# A minibinder against a streptococcal pyruvyl transferase domain protein

A phenylalanine on one of the target's helices stands out at this site, meeting side chains from two helices of the starting binder. The target is a polysaccharide pyruvyl transferase domain-containing protein from Streptococcus, and the binder is a 63-residue helical miniprotein.

Target sequence: MTKFALFTYNTGNIGDDIQSLAARRFLPRVDYMINRDFMNDFVADTDEKIKLIMNGWYSHQPKNFPLVNKQIEPLVTSVYIDDSVKQDFASAENQAFFKRFSPIGARSADTQRYFTDQGIDSYLSSCLTLTLKRDPKIKKGDFILALDVPNEVFDKVQRESKVPVIRMSADVIHRYMGGERRLKVAEYYLYLYQSAQFVITTRLHGTLPCLALETPVLNLEVEGFEPGRFEGLRELAHHMTVSEFLTSDFDVNNPPKNPKAYRTVRQQLVRRCKAFTGFDDQRGFLQGKSIEGLFSDPDLIQSLVTGLWSGQQYWGVVKYK

Starting binder sequence: MLSREEMIRLMKEHNEKHGVDPLLEAYIDLLSYFGSDKQVRDFYEYLKENSPEFGKFFREKEQ

Co-folded model of the target and the binder:
């Protein structure tokens, strides 16, 4: 009987877990959680075949790549290879892995060129988060979400908004929380992304989920920051630089509808993932879970109260800049 | 006894004075805007009973 695995993380960025929520759509169940950055530490409790949608960023621990476990059959898609590790991933072992599981889905145009320059068949898949499915239980709320924006941007939005502005960061996820708790936190973020009237963010994994969830979103470009990561992706959304926004007449109370060009690549990626696993959850991203549980989850609340304030594990108060 | 507005005010005053995890801060803001009166009261009482720092602050302010 085929088993299904889902990536989990020890990183501080909830955007990783949002990518796993996108992958979960295509899994009839999650039999195993495998740490992305330590994937070869995993040992299954049976000899059965395991399918893994193998998406993401591998630059934190490049020495732990490639996947060597023969029980795991990967769909290698929505991959990003950061400039800092391109030499590491050009090794003979890594190239053999990519060739074996080609064609490789590249998240960005930069990564697609990297693969094709190495003679590896690759298609532009875009980001797996584009496959996120709206949850029909979630209603629009009367708020704007400001996700990882500079103080000047937040101040302008707050002055001009006719509704409350909720400020958040993707960098505050609790690393010591288990994989199930991290996914629950990611579901809270997606709930907010879908329910917001408008989202303004510098984050790729704030922008692309909002496209998929059909929430109006504005991406703010920080000049010169991670240009390869956004290549072929930023253009899917309305975007401008921070400086342009600060001097603009952009009406945060009446944001434009999102462009729709992403829908073609989204549909292609959905078809690939569904063909790979044989499953596509028709429910929204909460998978039937209660919205009311977002405010009354005792395990999350206990972690917020006890784990961060009393220990040396907290990374300090995130200071918005 | 305490109103919804008073409970929210005290939670926010504590956050401003002492600094807290930004995720907890955002959670309290969300509770303020979207939580039911029962959810606000339940969370306030949970903090009061399960956080020595919030509990001490809340009890002092309730005097």
């Amino acid at each position: 009987m085929t088993k299904f695995a889902l990536f989990t993380y020890n990183t501080g960025n909830i955007g990783d877990d949002i990518q796993s929520l996108a992958a979960r759509r295509f899994l009839p169940r999650v039999d195993y959680m495998i740490n992305r950055d330590f994937m070869n530490d995993f040992v299954a409790d049976t000899d059965e075949k395991i399918k893994l949608i193998m998406n993401g960023w591998y630059s934190h621990q490049p020495k732990n790549f490639p996947l060597v476990n023969k029980q795991i059959e990967p769909l290698v898609t929505s991959v990003y290879i950061d400039d800092s590790v391109k030499q590491d991933f050009a090794s003979a072992e890594n190239q053999a892995f990519f060739k074996r599981f080609s064609p490789i889905g590249a998240r960005s145009a930069d990564t697609q060129r990297y693969f094709t320059d190495q003679g590896i068949d690759s298609y532009l898949s875009s980001c797996l988060t584009l496959t996120l499915k709206r949850d029909p239980k979630i209603k629009k709320g009367d708020f704007i979400l400001a996700l990882d924006v500079p103080n000047e941007v937040f101040d302008k939005v707050q002055r001009e908004s006719k509704v409350p502005v909720i400020r958040m960061s993707a960098d505050v996820i609790h690393r010591y929380m288990g994989g199930e708790r991290r996914l629950k936190v990611a579901e809270y973020y997606l709930y907010l992304y879908q329910s917001a009237q408008f989202v303004i963010t510098t984050r790729l994994h704030g922008t692309l989920p909002c496209l998929a969830l059909e929430t109006p979103v504005l991406n703010l470009e920080v000049e010169g920051f991670e240009p390869g990561r956004f290549e072929g992706l930023r253009e899917l959304a309305h975007h401008m630089t921070v400086s342009e926004f600060l001097t603009s007449d952009f009406d945060v109370n009446n944001p434009p509808k999102n462009p729709k060009a992403y829908r073609t690549v989204r549909q292609q990626l959905v078809r690939r993932c569904k063909a790979f696993t044989g499953f596509d959850d028709q429910r929204g991203f909460l998978q039937g879970k209660s919205i009311e549980g977002l405010f009354s989850d005792p395990d999350l609340i206990q972690s917020l109260v006890t784990g961060l304030w009393s220990g040396q594990q907290y990374w300090g108060v995130v200071k918005y800049k | 006894m305490l109103s919804r507005e008073e409970m929210i005010r005290l939670m926010k005053e504590h956050n401003e004075k002492h600094g807290v995890d930004p995720l907890l801060e955002a959670y309290i803001d969300l509770l303020s805007y979207f939580g039911s009166d029962k959810q606000v009261r339940d969370f306030y009482e949970y903090l009061k009973e399960n956080s020595p720092e919030f509990g001490k602050f809340f009890r002092e302010k309730e005097q």

All structures and effects described here come from computation, not from experiment. Each variant is built on the best design so far, called the reference, and compared with it. Residues with three-digit numbers belong to the target and all others to the binder.

At the start, binder helix 2 lies along a largely hydrophobic surface that includes Val172, Met168, Leu192 and the prominent phenylalanine, Phe295. Helix 3 covers Ile301 and Val305 and also reaches Phe295.

## Helix 3 beside Phe295

The predicted binding outcome for glutamine 39 to methionine, relative to the starting design, is a large loss. Gln39 rests against the target's Phe295, and with methionine the complex can no longer be modelled reliably. A greasy side chain might seem a natural partner for an aromatic ring, but this position may need a polar tip. The starting design remains the reference.

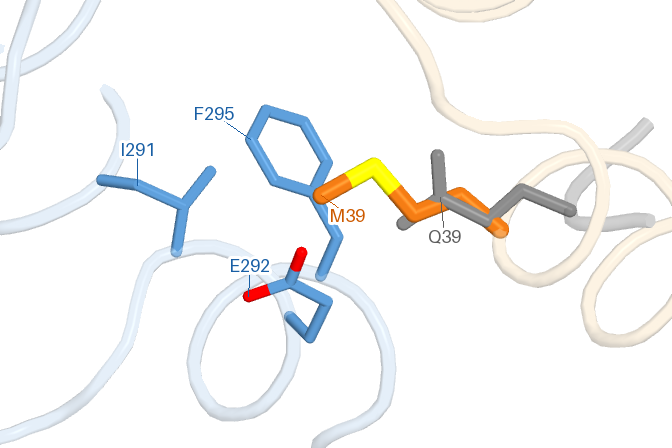
Glutamine 39 to methionine near Ile291, Glu292 and Phe295, with the old side chain in gray, the new one in orange and target residues in blue. The close-ups each come from a single predicted structure, whose polar contacts are dashed; the discussion ignores those that don't recur across predictions.

## Helix 2 and its flanking loops

The next variant combines valine 20 to isoleucine, alanine 26 to serine and tyrosine 27 to phenylalanine, and its predicted affinity improves greatly. Val20, in the loop before helix 2, only grazes the target's Val317, whereas Ile20 lies against Tyr320. Ser26 keeps alanine's contact with Met168 and adds a hydrogen bond to Tyr188. Phe27 gives up tyrosine's hydrogen bond to the Phe295 backbone but nestles among Tyr188, Phe295, Leu300 and Leu304, while its own backbone hydrogen-bonds to Tyr188.

Elsewhere, Leu23 reaches Val185, Phe34 reaches Ile291, and Gln39 hydrogen-bonds to the Glu292 backbone. A ring without a hydroxyl plausibly suits such hydrophobic surroundings, although no single mutation can be credited. All three are carried into the new reference.

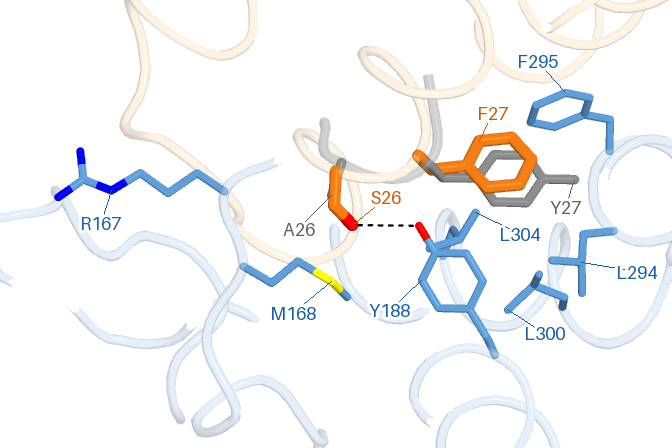
Tyrosine 27 to phenylalanine and alanine 26 to serine, with the target's Met168, Tyr188, Phe295, Leu300 and Leu304.

Checked in silico, leucine 30 to arginine looks like a major downgrade. Leu30, midway along helix 2, sits among the target's Ile166, Tyr188, Leu192 and Phe295. Arginine keeps the last two but trades the others for Phe143 and Tyr191. The binder shifts, and its Tyr33 loses Pro164 and Ile166. The likely problem is a long, charged side chain in a hydrophobic pocket.

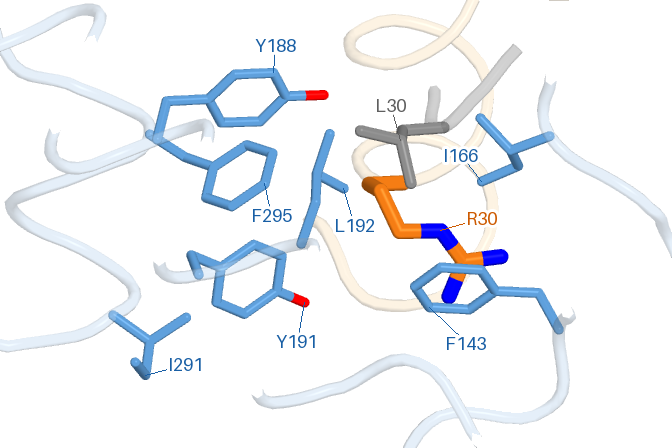
Leucine 30 to arginine among the target's Phe143, Ile166, Tyr188, Tyr191, Leu192 and Phe295.

For glycine 19 to threonine, leucine 24 to tryptophan and glycine 35 to isoleucine together, the computed outcome is a large loss. All three original residues make only glancing contact: Gly19 with the target's Val317 and Lys319, Leu24 with Leu308, and Gly35 with Phe295. The variant has no dependable bound model. The loop glycines may permit turns that branched residues resist, or tryptophan may be too bulky, but these causes cannot be separated.

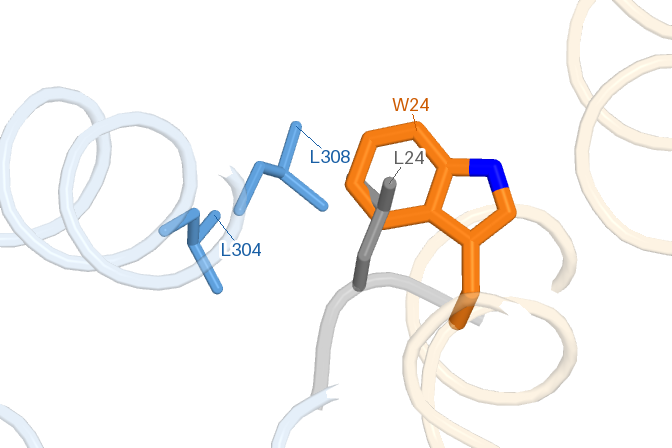
Leucine 24 to tryptophan near the target's Leu304 and Leu308, with the variant laid onto the earlier design's pose.

With leucine 30 to serine, modelled affinity declines sharply. Serine hydrogen-bonds to the target's Tyr188 and still touches Phe295, but no longer reaches Ile166 or Leu192. The binder's Phe34 also loses Ile291 and Phe295, and Gln39 loses its bond to Glu292. Together with the arginine result, this suggests that the pocket needs nonpolar bulk, for which a hydrogen bond is a poor substitute.

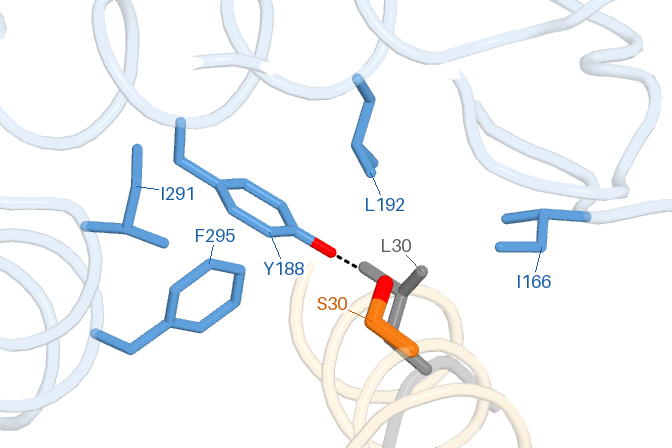
Leucine 30 to serine, with the target's Ile166, Tyr188, Leu192 and Phe295.

Leucine 31 to methionine looks like a downgrade in silico. Both side chains lie against the target's Phe295 from helix 2, while the binder's Phe34 exchanges Ile291 for Gly141. The contacts do not clearly explain the decline, though flexible methionine may cost more to hold in place.

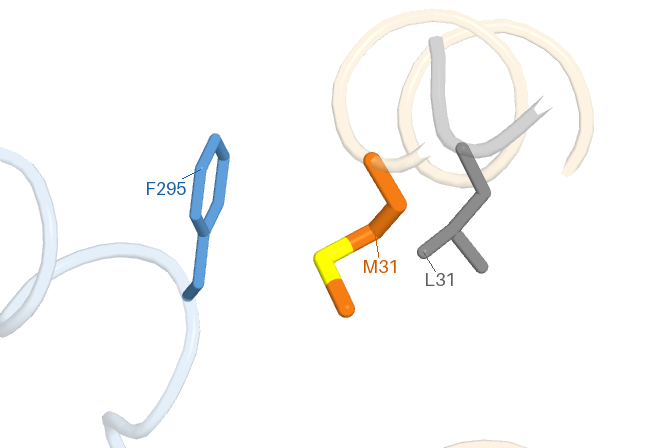
Leucine 31 to methionine beside the target's Phe295.

The predicted outcome for aspartate 21 to lysine is a wash. Asp21, just before helix 2, brushes the target's His174 and Leu308, and lysine finds no lasting partner. The binder moves, with Phe27 exchanging Leu300 for Leu294, Leu23 losing Val185 and Phe54 losing Leu308. Charge at this peripheral position appears to matter little in this reference, which keeps its aspartate.

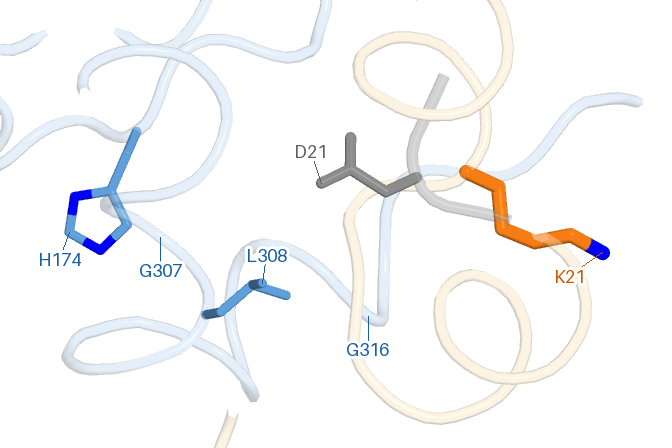
Aspartate 21 to lysine near the target's His174, Gly307, Leu308 and Gly316.

## The Glu292 edge

With glutamine 39 to arginine, predicted affinity improves. Glutamine touches the target's Phe295 and hydrogen-bonds to the Glu292 backbone. Arginine lies along Glu292, Phe295 and Ser296 and forms a salt bridge with Glu292. Its hydrocarbon stem can cover the ring while its charged tip meets the acid, a pairing that methionine cannot offer.

The binder also resettles. His14 and His18 in helix 1 meet the target's Trp309, and Asp21 forms a salt bridge with Arg175. In exchange, Pro22 loses Tyr320, and Ser26 and Phe27 lose their hydrogen bonds to Tyr188. This variant becomes the reference.

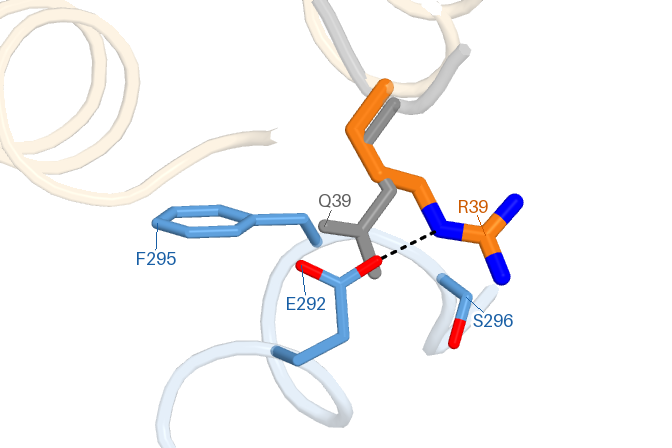
Glutamine 39 to arginine, with the target's Glu292, Phe295 and Ser296.

## The strand face

In silico, serine 26 to aspartate looks like a severe downgrade. Ser26 now makes only light contact with the target's Ile166, Arg167, Met168 and Tyr188, and the aspartate variant yields no trustworthy complex. Despite the nearby arginine, the space is probably too tight or too sheltered from water for a carboxylate.

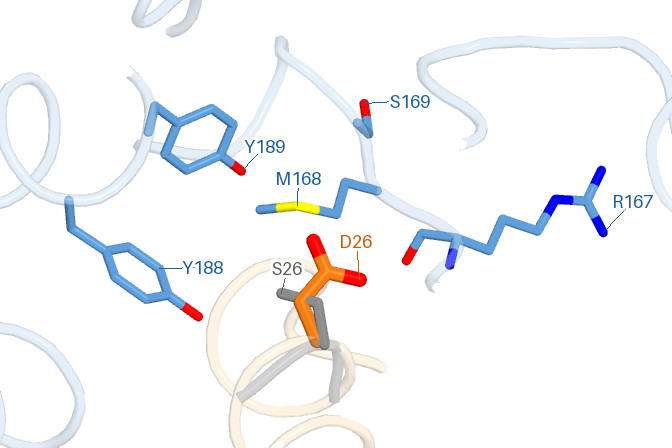
Serine 26 to aspartate near the target's Arg167, Met168 and Tyr188, with the variant laid onto the earlier design's pose.

The computed outcome for tyrosine 33 to arginine is a large loss. Tyr33, late in helix 2, covers the target's Pro164 and Ile166, whereas arginine reaches only Pro164. The binder shifts and regains its hydrogen bonds to Tyr188, but Phe34 loses Ile291 and both histidines leave Trp309. A broad ring seems to suit this nonpolar patch better than a flexible, charged chain.

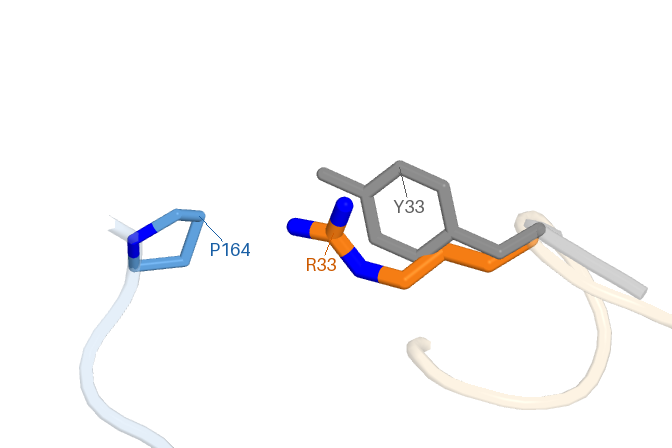
Tyrosine 33 to arginine beside the target's Pro164, with the old binder laid onto the new pose.

## The loop at Trp309

With serine 51 to glycine, modelled affinity falls steeply. Ser51, in the loop after helix 3, rests against the target's Trp309, which glycine hardly reaches. The binder moves, losing both histidine contacts with Trp309 and the salt bridge from Asp21 to Arg175. The hydrogen bonds to Tyr188 again return without rescuing the variant. Glycine may both remove a useful contact and loosen the loop.

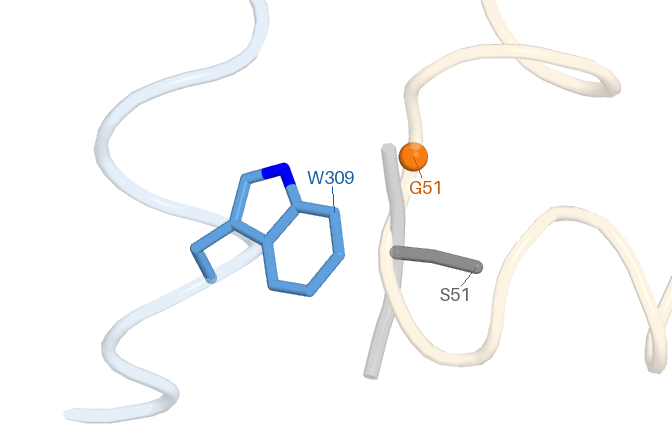
Serine 51 to glycine beside the target's Trp309.

## Across the helical face

Serine 26 to threonine, leucine 31 to methionine and arginine 39 to methionine together look like a major downgrade in silico. Thr26 firms up serine's light contacts, touching the target's Met168 and hydrogen-bonding to the Arg167 backbone. Met31 stays on Phe295. Met39 retains Glu292 and Phe295 but loses Ser296 and the salt bridge. The binder shifts, and its histidine contacts with Trp309 and its salt bridge to Arg175 disappear. Each methionine is unfavorable alone in an earlier reference, so threonine need not be at fault.

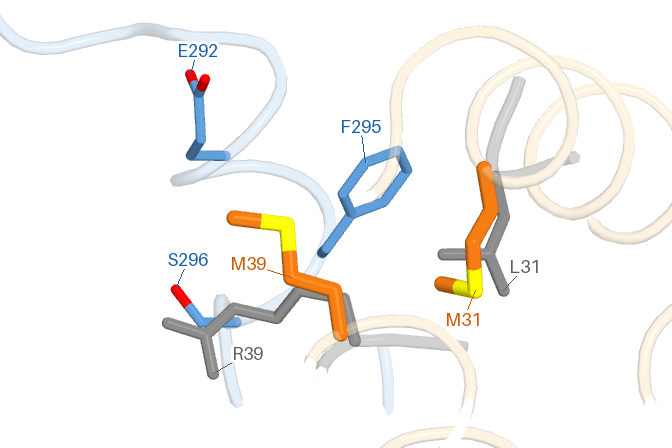
Arginine 39 to methionine and leucine 31 to methionine, with the target's Glu292, Phe295 and Ser296.

For serine 26 to glutamine, phenylalanine 27 to tyrosine and tyrosine 33 to arginine, the predicted outcome is a large loss. No reliable complex emerges to compare with the reference, where Phe27 lies among the target's Tyr188, Phe295 and Leu304 and Tyr33 covers Pro164 and Ile166. Arg33 is already costly alone. Glutamine may crowd the strand and the restored hydroxyl may fit poorly, but neither effect is isolated.

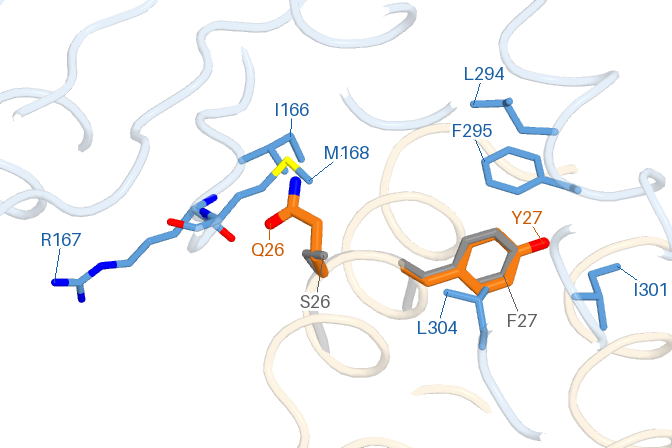
Phenylalanine 27 to tyrosine and serine 26 to glutamine near the target's Ile166, Met168, Phe295 and Leu304, with the variant laid onto the earlier design's pose.

With serine 26 to phenylalanine, phenylalanine 27 to isoleucine and arginine 39 to lysine, computed affinity declines greatly. The binder's placement is again too uncertain to assign contacts. A ring at position 26 could collide with the target near Met168, and isoleucine may not fill the space between Tyr188 and Phe295. Lysine preserves the positive charge near Glu292, and its own effect is unknown.

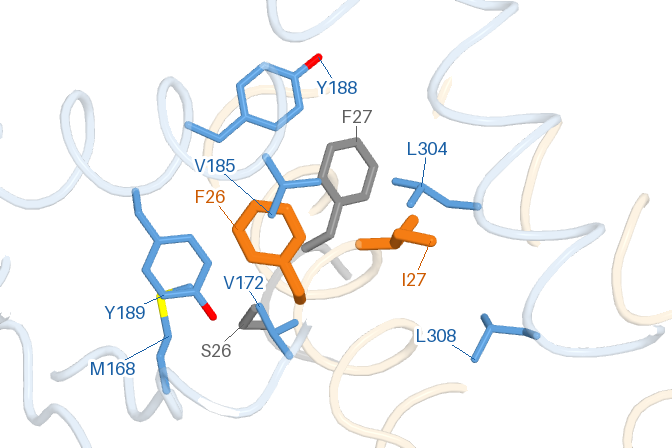
Serine 26 to phenylalanine and phenylalanine 27 to isoleucine, with the target's Met168, Tyr188, Tyr189 and Leu304.

Checked in silico, leucine 30 to tyrosine, tyrosine 33 to isoleucine and asparagine 50 to phenylalanine look like a substantial downgrade. Tyr30 keeps the target's Leu192 and Phe295 and hydrogen-bonds to Tyr191, but loses Ile166 and Tyr188. Ile33 preserves the contacts with Pro164 and Ile166. At the end of helix 3, Phe50 lies against Val305 and Trp309, which asparagine only skims.

The binder nevertheless shifts, separating Asp21 from Arg175, Leu31 from Phe295 and Phe34 from Ile291. Tyrosine may be too large for the leucine pocket, though the loss belongs to the combination.

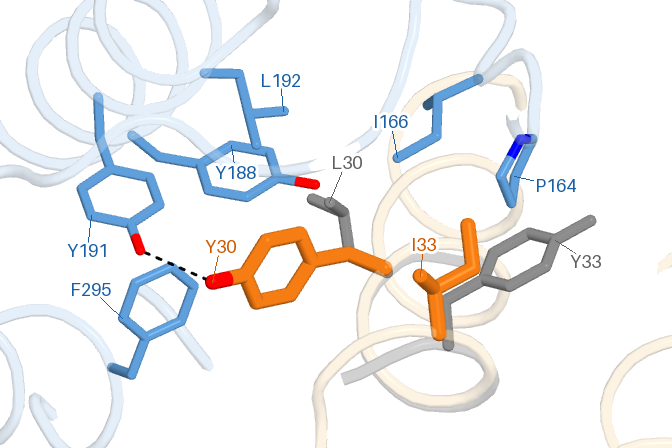
Leucine 30 to tyrosine and tyrosine 33 to isoleucine, with the target's Pro164, Ile166, Tyr191, Leu192 and Phe295.

The modelled outcome for leucine 30 to lysine, serine 36 to aspartate and asparagine 50 to aspartate is a large loss, and the variant has no credible bound structure. In the reference, the loop residue Ser36 has no stable target partner and Asn50 makes only slight contact with Val305 and Trp309. Placing a charge in the pocket of Leu30 is the likeliest cause, given the arginine result, but the aspartates may contribute.

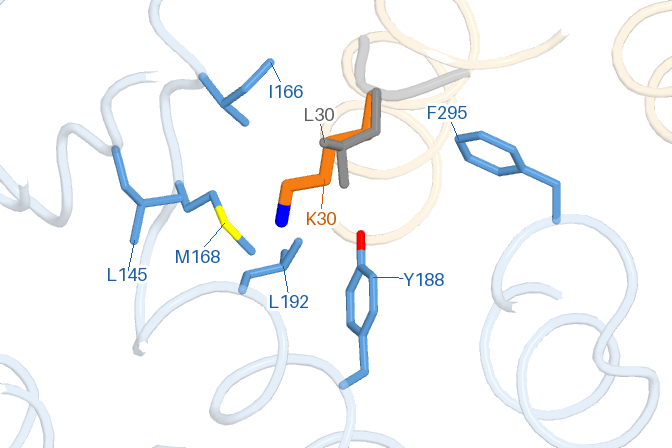
Leucine 30 to lysine among the target's Ile166, Tyr188, Leu192 and Phe295, with the variant laid onto the earlier design's pose.

## The overall best design

The best design carries valine 20 to isoleucine, alanine 26 to serine, tyrosine 27 to phenylalanine and glutamine 39 to arginine. Its predicted binding is far better than that of the start, and its interface is modelled with confidence.

Final binder sequence: MLSREEMIRLMKEHNEKHGIDPLLESFIDLLSYFGSDKRVRDFYEYLKENSPEFGKFFREKEQ

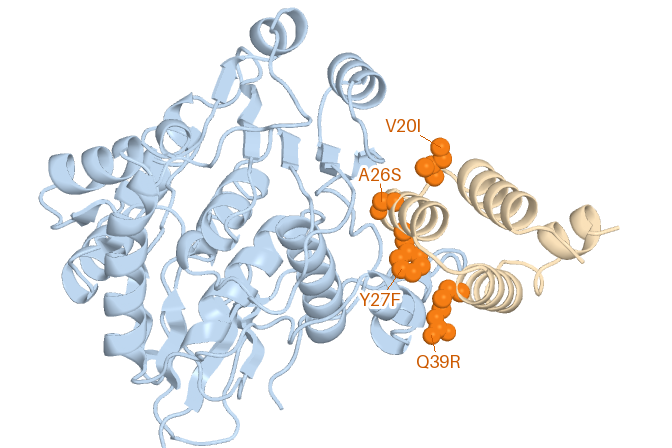
The whole final complex, with the target in pale blue, the binder in pale orange and the side chains that differ from the start as orange spheres.

## What this target wants from a binder

The predictions favor a hydrophobic helix face centered on the target's Phe295 and Tyr188. Binder position 30 does best with leucine, which spans Ile166, Tyr188, Leu192 and Phe295. Leucine is also preferred to methionine at 31, and tyrosine to arginine at 33. Phenylalanine at 27 and a small residue at 26 belong to the favored design, although their benefit is seen only in combination. Pro22, Leu23 and Phe34 extend this face, and Phe43 and Tyr46 cover Ile301 and Val305, but none of these five is varied.

At the rim, the predictions favor arginine at 39, where it can both lie on Phe295 and pair with Glu292. They also favor serine over glycine at 51, which joins His14, His18, Leu47 and Pro52 around the target's Trp309. Asp21 pairs with Arg175 in the best design, though its charge matters little before that bridge forms.

The models argue against charged or small polar residues at 30, aspartate at 26 and methionine at 39. With less certainty, they also disfavor bulky residues at 26 and replacement of the loop glycines at 19 and 35. Extra hydrogen bonds to Tyr188 appear in several variants predicted to bind much worse, so they do not seem worth the loss of hydrophobic fit.